# Shaping a minibinder to a lipocalin-like protein

The binder covers a surface made mostly of β-strands, where hydrophobic side chains lie beside serines, threonines and asparagines, with loops at the margins. This surface belongs to a lipocalin-like domain-containing protein from Nonlabens. All structures and binding effects described here are computed, and none has been measured.

Target sequence: MKKILGLLFLATALIACETEPLDPSLNGGTPGGGSGSGGGTVTASIVGDWDYDDYVTNTTLTATVMGNTVASTSSNELVSATSVLSFNSDGTYTVVGDQTFEIFSQGISQGNQTISINDSGTYVVNGSDLDLVPSSSQSSSGLPQFGQDADFTIDILTATDLVILINSDTTQNVNGATQRIEVDGFGDFTRQ

Starting binder: DEEKLEKLIKTIKILEEFQEQYQKEFDKSGSFSFLFLQNIIIQFQQMIVLLEKLAEKVEKSMQ

Predicted starting complex, target first:
């Protein structure tokens, strides 16, 4: 069963000679969140089990090959989830359950996809920085892998609410071709 | 022209090679990046299809 390639027959493309990377303001997302590392709020623990309320990512892929630049955008917007994000006190995390996303390509809905997730890895929290290292499916191809190159920022962490901002901007040169992958997004969670 | 067509064909092949690499990672996937890999594969497919149509248009204009 082809997982995703058979779903998309809509050819919308930009031969982008003029398109530049996304606005860096997306890294902060929330204006005026106080002074940032305030110390006094560090009593809120990320440890626990978290239900998905919302999850949105926007991805821009730019490839430059033999002087030709081509760019494409896509997004995923959570429709529903039964998955649970768990942060354990031993420094491990898991995401287990089903998620249904609406997938957009160049702004045009491609329909919904439901996936079953059983992911794990390790995490470290440094102030508002959340470092996630997946334990499975580490790429050996030398291509960028999302989980390792993304910046996760804790925007809200209370006894009941967790908001994580997702940002990545990676560039790789392979066989004289350049590919750049830019991601911005967020996850919105409620403690079980 | 012939030079443009040759470049387009070579570009398509390189993009197909990138897409194949991501497809291999996706087939192994049980990771947090599962949706990310799907999106990248879709985006390469879109690029490939567009360039194929452009190459056909260029080829026809040369006849």

The binder has 63 residues, forming two helices joined by a loop. Each trial is compared with the parent sequence, the best design up to that point.

## Trial 1: M47I

Binder Met47, in helix 2, lies against target Leu61, Val70, Ala71 and Ser72. With isoleucine, predicted affinity decreases. The complex is no longer modelled reliably, so new contacts are unknown. A β-branched residue may fit this patch less well than flexible methionine.

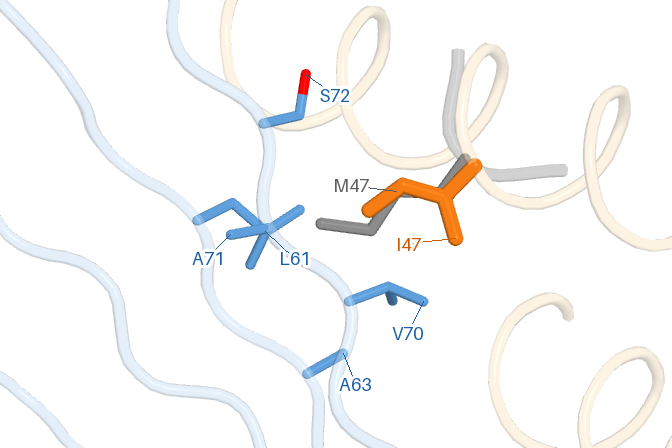
M47I near target Leu61, Val70 and Ser72, with the old side chain gray, the new one orange and target residues blue. Only one of the repeated predictions is pictured each time, with dashes for its possible hydrogen bonds; the text goes by what most predictions agree on, which may be fewer bonds.

## Trial 2: F32Y

Phe32, in the binder's loop, has no consistent target partner. Predicted binding is essentially unchanged by tyrosine. The binder moves, but Tyr32 also finds no partner, which probably leaves its hydroxyl with little to contribute.

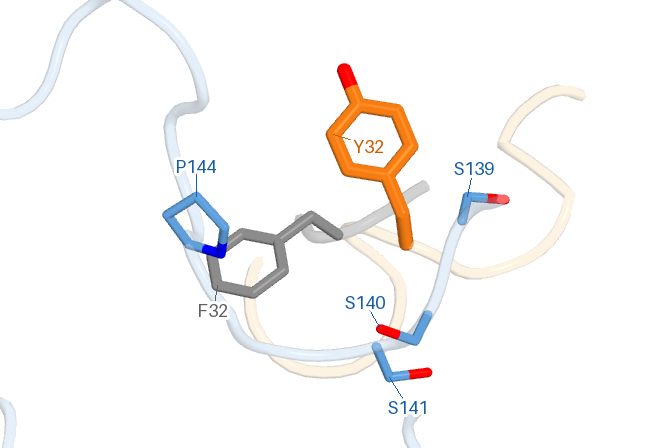
F32Y near target Ser139, Ser140 and Pro144, with the old binder superposed on the new pose.

## Trial 3: F18W

In helix 1, binder Phe18 touches target Val174 and Ala177. Tryptophan leaves predicted affinity about where it was. It keeps Ala177 and trades Val174 for target Val65, Thr178 and Gln179, so the larger ring seems tolerated without being useful.

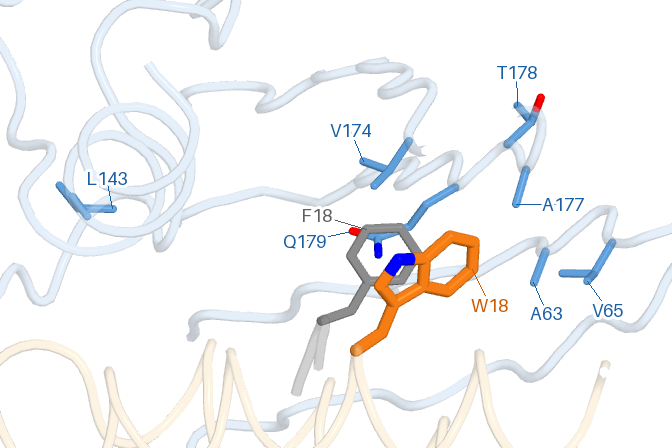
F18W among target Val65, Val174, Ala177 and Gln179.

## Trial 4: Q43Y

Binder Gln43, in helix 2, contacts target Leu61 and Ser72 through Ser74, hydrogen bonding to Ser74 and the Thr73 backbone. The tyrosine variant is a much poorer predicted binder. No dependable binding arrangement emerges, plausibly because the ring is too bulky to sit against this strand.

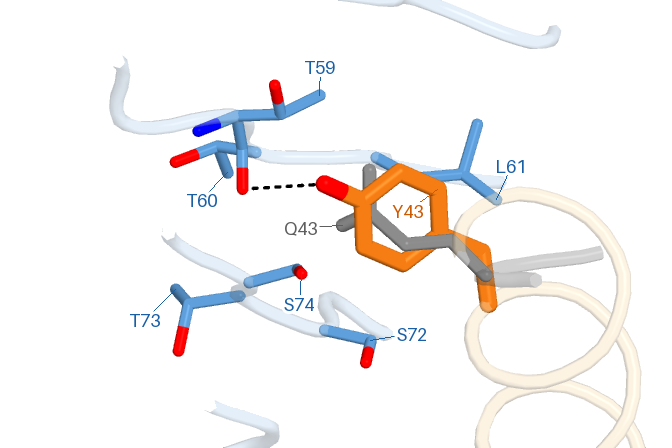
Q43Y beside target Leu61, Ser72, Thr73 and Ser74.

## Trial 5: T11I

Thr11, in binder helix 1, touches target Val65 and hydrogen bonds to Asn68. Isoleucine makes no clear difference to predicted binding. It rests against target Val65, Met66 and Asn68, and this nonpolar contact may offset the lost bond.

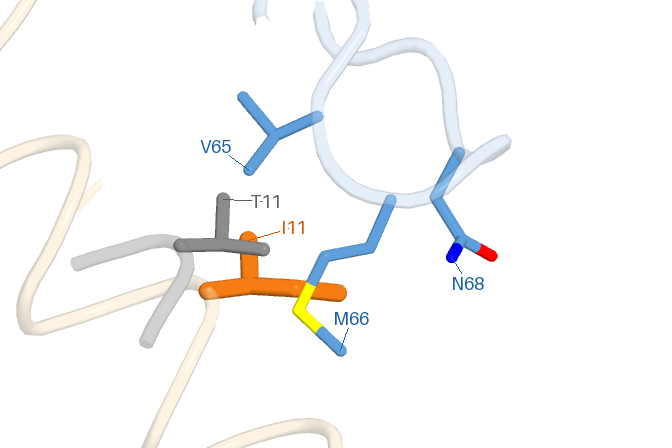
T11I with target Val65, Met66 and Asn68.

## Trial 6: K53A

Binder Lys53, in helix 2, only grazes target Ala11. With alanine, predicted affinity stays about level. The contact disappears, suggesting that it mattered little.

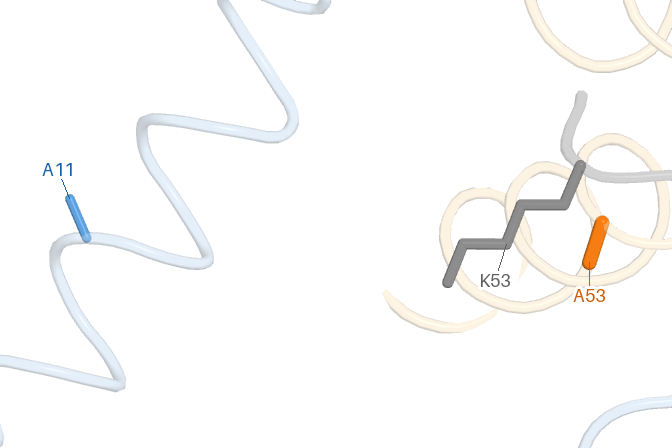
K53A near target Ala11.

## Trial 7: F26Y/D27R

In binder helix 1, Phe26 brushes target Lys3, while Asp27 has no lasting contact. Replacing both leaves predicted binding roughly unchanged. Neither new residue engages the target, which may explain why even a charge reversal passes unnoticed.

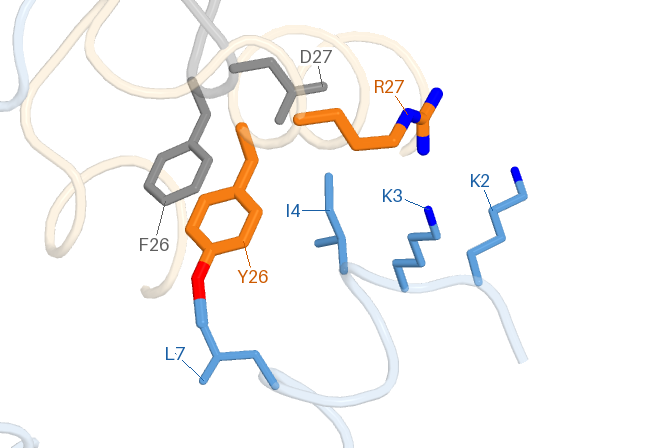
F26Y/D27R near target Lys2, Lys3, Ile4 and Leu7.

## Trial 8: E25I

Binder Glu25, in helix 1, lightly contacts target loop residues Ser139 and Ser140. Predicted affinity decreases with isoleucine, and the binder's placement becomes uncertain. A hydrophobic side chain may be a poor neighbor for these serines.

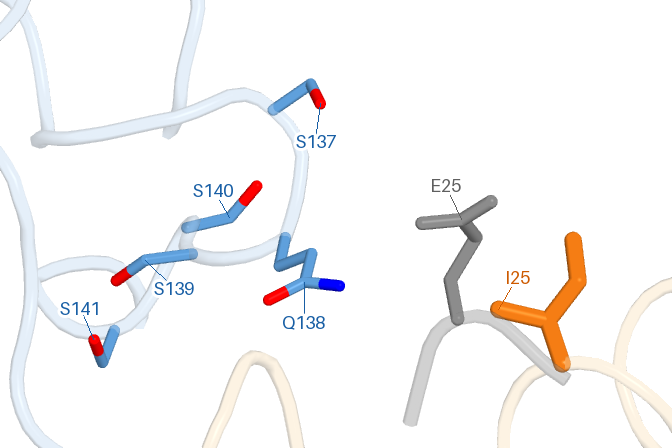
E25I beside the target loop from Ser137 to Ser141.

## Trial 9: Q43N

Asparagine shortens binder Gln43, which bonds to target Ser74 and the Thr73 backbone, by one methylene. Predicted binding is greatly improved, and Q43N enters the parent sequence.

Asn43 hydrogen bonds to target Ser72 and Ser74 and to the backbone of Thr59, Thr73 and Ser74, while still touching Leu61. As the binder resettles, its Asn39 gains contact with target Thr59 and a bond to Ser74, although its Leu51 leaves target Val70. The shorter amide probably lets the helix sit snugly against the strands, an inference that also fits the result with bulky tyrosine.

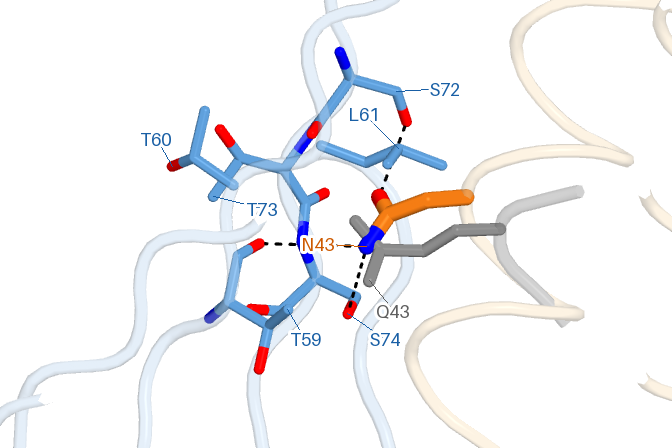
Q43N among target Thr59, Leu61, Ser72, Thr73 and Ser74.

## Trial 10: S31V

Ser31, in the binder's loop, makes glancing contact with target Ser116. Valine gives a poorer predicted binder. It reaches target Ile117, but binder Asn39 loses its hydrogen bond to target Asn76. The new contact may pull the binder away from a better arrangement.

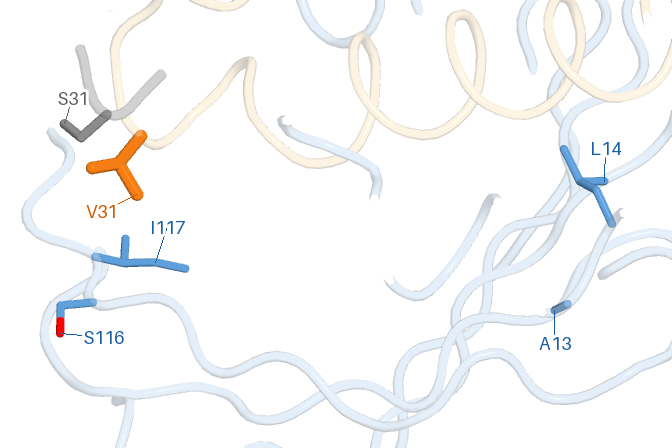
S31V near target Ser116 and Ile117.

## Trial 11: L37V

Binder Leu37, in helix 2, does not regularly touch the target. Predicted binding is reduced by valine. Val37 meets target Phe146, but binder Phe34, Phe36 and Asn39 part from target Ile115, Ile181 and Thr59, respectively. These losses may outweigh gains elsewhere, and valine is also a weaker helix former than leucine.

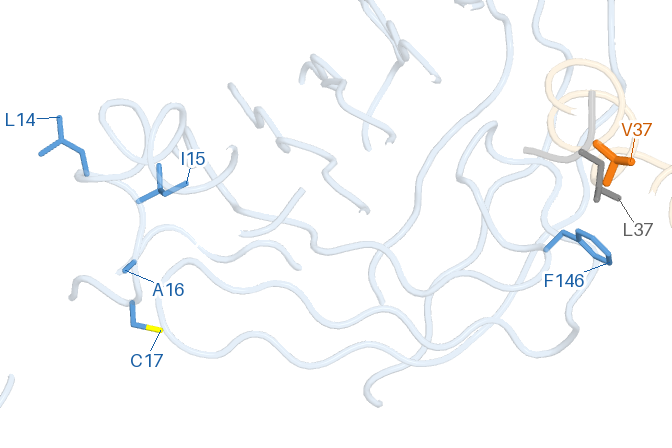
L37V near target Leu14, Ile15 and Phe146.

## Trial 12: S31F/I41V

Binder Ser31 skims target Ser116, and Ile41, in helix 2, skims target Leu5. With both replaced, predicted affinity decreases sharply. Phe31 lies against target Ile117 and Asp119, Val41 has no consistent partner, and binder Phe32 moves onto target Leu132 and Phe152. A hydrophobic residue at 31 may again displace the binder, but the two replacements' effects cannot be separated.

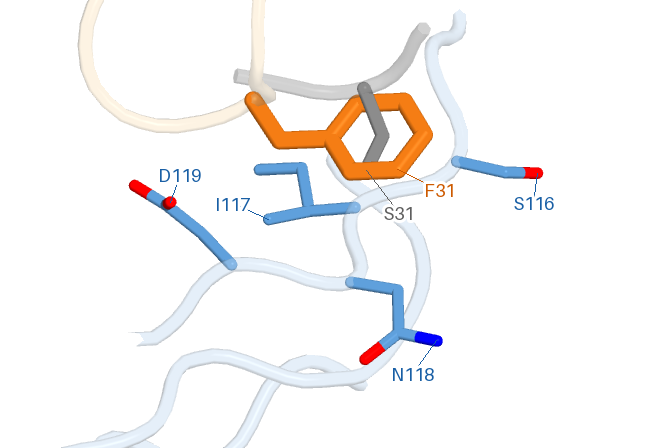
S31F near target Ser116, Ile117 and Asp119, with the old binder superposed on the new pose.

## Trial 13: L35F

In helix 2, binder Leu35 contacts target Phe101 and Gln145. Phenylalanine is about equally good in predicted binding. It keeps Phe101 and exchanges Gln145 for target Ile103, Gln113 and Ile115. This largely hydrophobic patch apparently accepts either side chain.

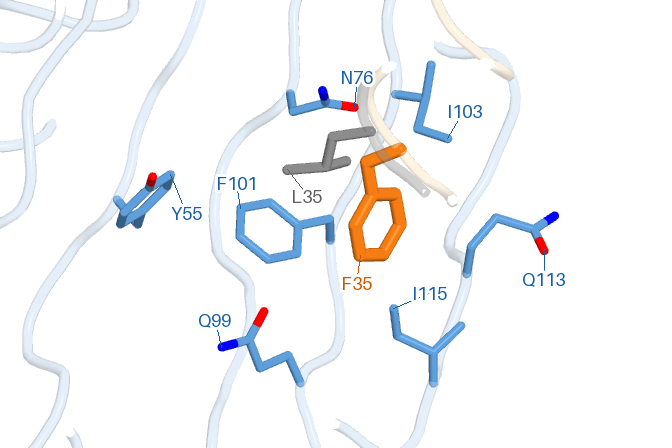
L35F among target Phe101, Ile103, Gln113 and Ile115.

## Trial 14: Q46H

Binder Gln46, in helix 2, hydrogen bonds to target Ser72 and Ser105 and touches Gln106. With histidine, predicted affinity increases, so Q46H joins Q43N in the parent sequence. His46 keeps the Ser72 bond and lies against Ser72 and Gln106, but gives up Ser105. A rigid ring may cost less to hold in place, though the contacts alone do not explain the gain.

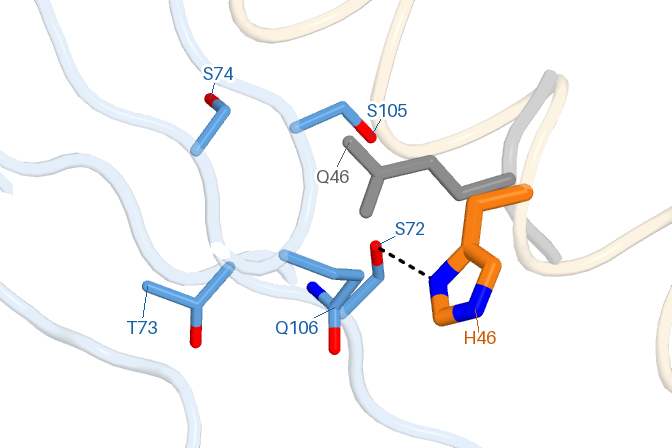
Q46H with target Ser72, Ser105 and Gln106.

## Trial 15: I14D

Ile14, in binder helix 1, rests against target Val65. Aspartate reduces predicted binding greatly. Asp14 only brushes target Val174 and Asn175, while binder Lys10, Thr11 and Phe18 lose their interactions with target Met66, Asn68 and Ala177, respectively. Charge is costly to bury, and probably unseats the helix here.

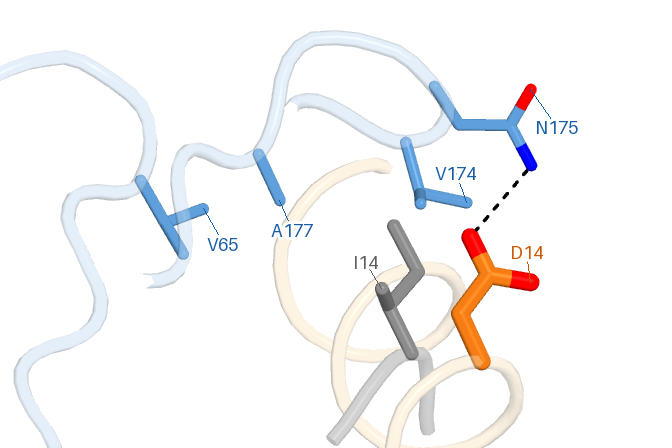
I14D near target Val65, Val174 and Asn175.

## Trial 16: E25Y

In the current parent sequence, binder Glu25 has no persistent target contact. The tyrosine variant is a poorer predicted binder, even though its ring reaches target Leu143 and Pro144. Those contacts do not explain the loss. Together with E25I, it suggests that this position prefers a flexible, charged residue to a hydrophobic one.

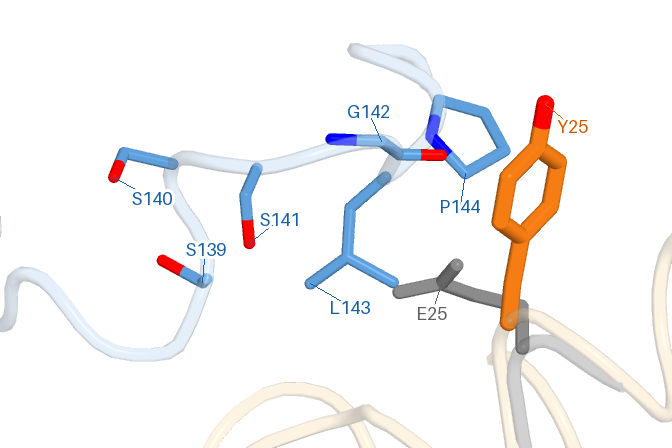
E25Y near target Ser140, Leu143 and Pro144.

## Trial 17: F18I/F44Y

Binder Phe18 touches target Val174 and Ala177, while Phe44, in helix 2, touches target Leu61 and Gln179. Predicted binding is improved by the pair of replacements, and both enter the parent sequence. Ile18 contacts target Val174 and Asn175. Tyr44 keeps its predecessor's partners and adds a hydrogen bond to Gln179. That bond is a plausible contributor, but neither replacement is tested alone.

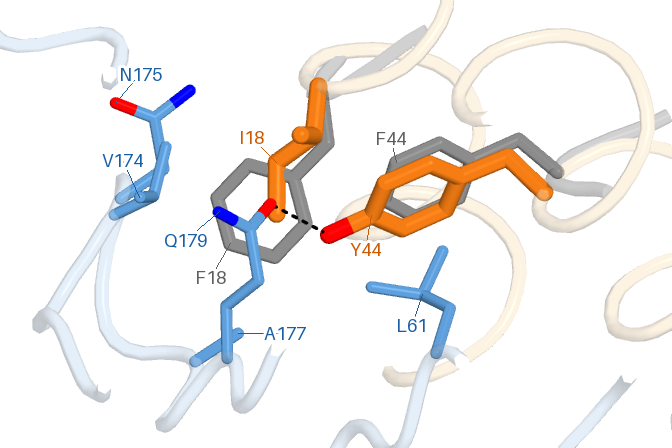
F18I/F44Y with target Leu61, Val174, Asn175 and Gln179.

## Trial 18: F34Y

Binder Phe34, in helix 2, lies against target Gln113 and Ile115. Tyrosine leaves predicted affinity much the same, so phenylalanine stays. Tyr34 keeps both contacts and hydrogen bonds to Gln113, perhaps merely replacing a bond to water.

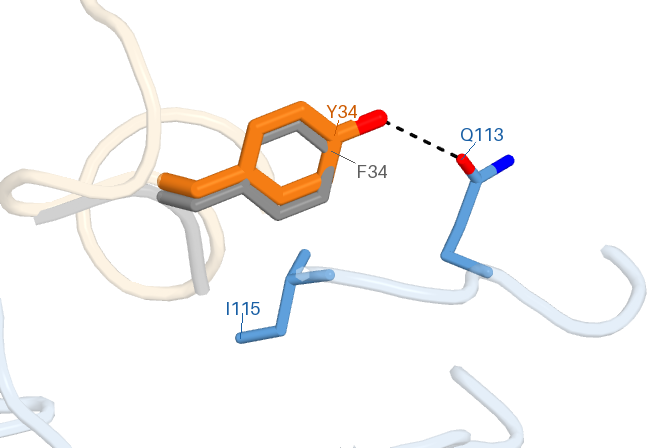
F34Y beside target Gln113 and Ile115.

## The final design

The best design carries F18I/Q43N/F44Y/Q46H. It is a much better predicted binder than the starting sequence, and its interface is modelled with confidence.

Final binder: DEEKLEKLIKTIKILEEIQEQYQKEFDKSGSFSFLFLQNIIINYQHMIVLLEKLAEKVEKSMQ

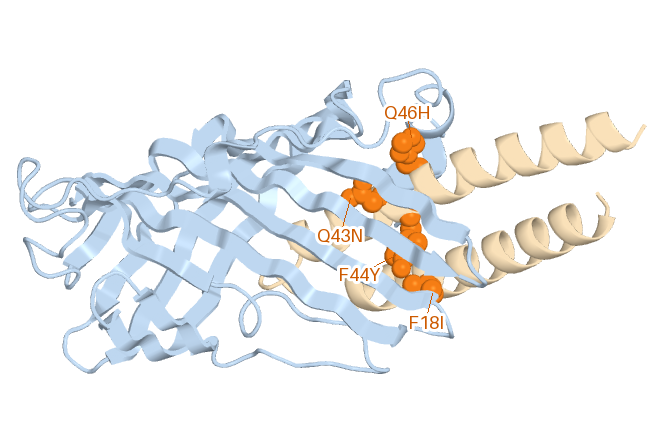
The final complex, with the target pale blue, the binder pale orange and the side chains that differ from the start as orange spheres.

## What this target wants

The predictions favor a helix that offers compact polar side chains to the target's Ser72–Asn76 strand. Binder Asn43 matters most clearly, supported by His46 and by Asn39, which is never varied.

Hydrophobic contacts surround this polar center. Binder Met47 covers target Leu61 and Val70, Ile14 meets Val65, and leucine or phenylalanine at 35 suits Phe101. Binder Phe36 and Ile40, also untested, cover target Ile181. Ile18 and Tyr44 are favored as a pair, with the tyrosine bonding to target Gln179. Binder positions 25 and 31 appear best left polar, and in the final model Glu25 and Ser31 bond to target Ser140 and Asp119.

The predictions argue against a bulky ring at binder position 43, a negative charge at 14, β-branched residues at 37 and 47, and hydrophobic replacements at 25 and 31. An added contact does not by itself raise predicted affinity, so each replacement should be judged by how the whole interface responds.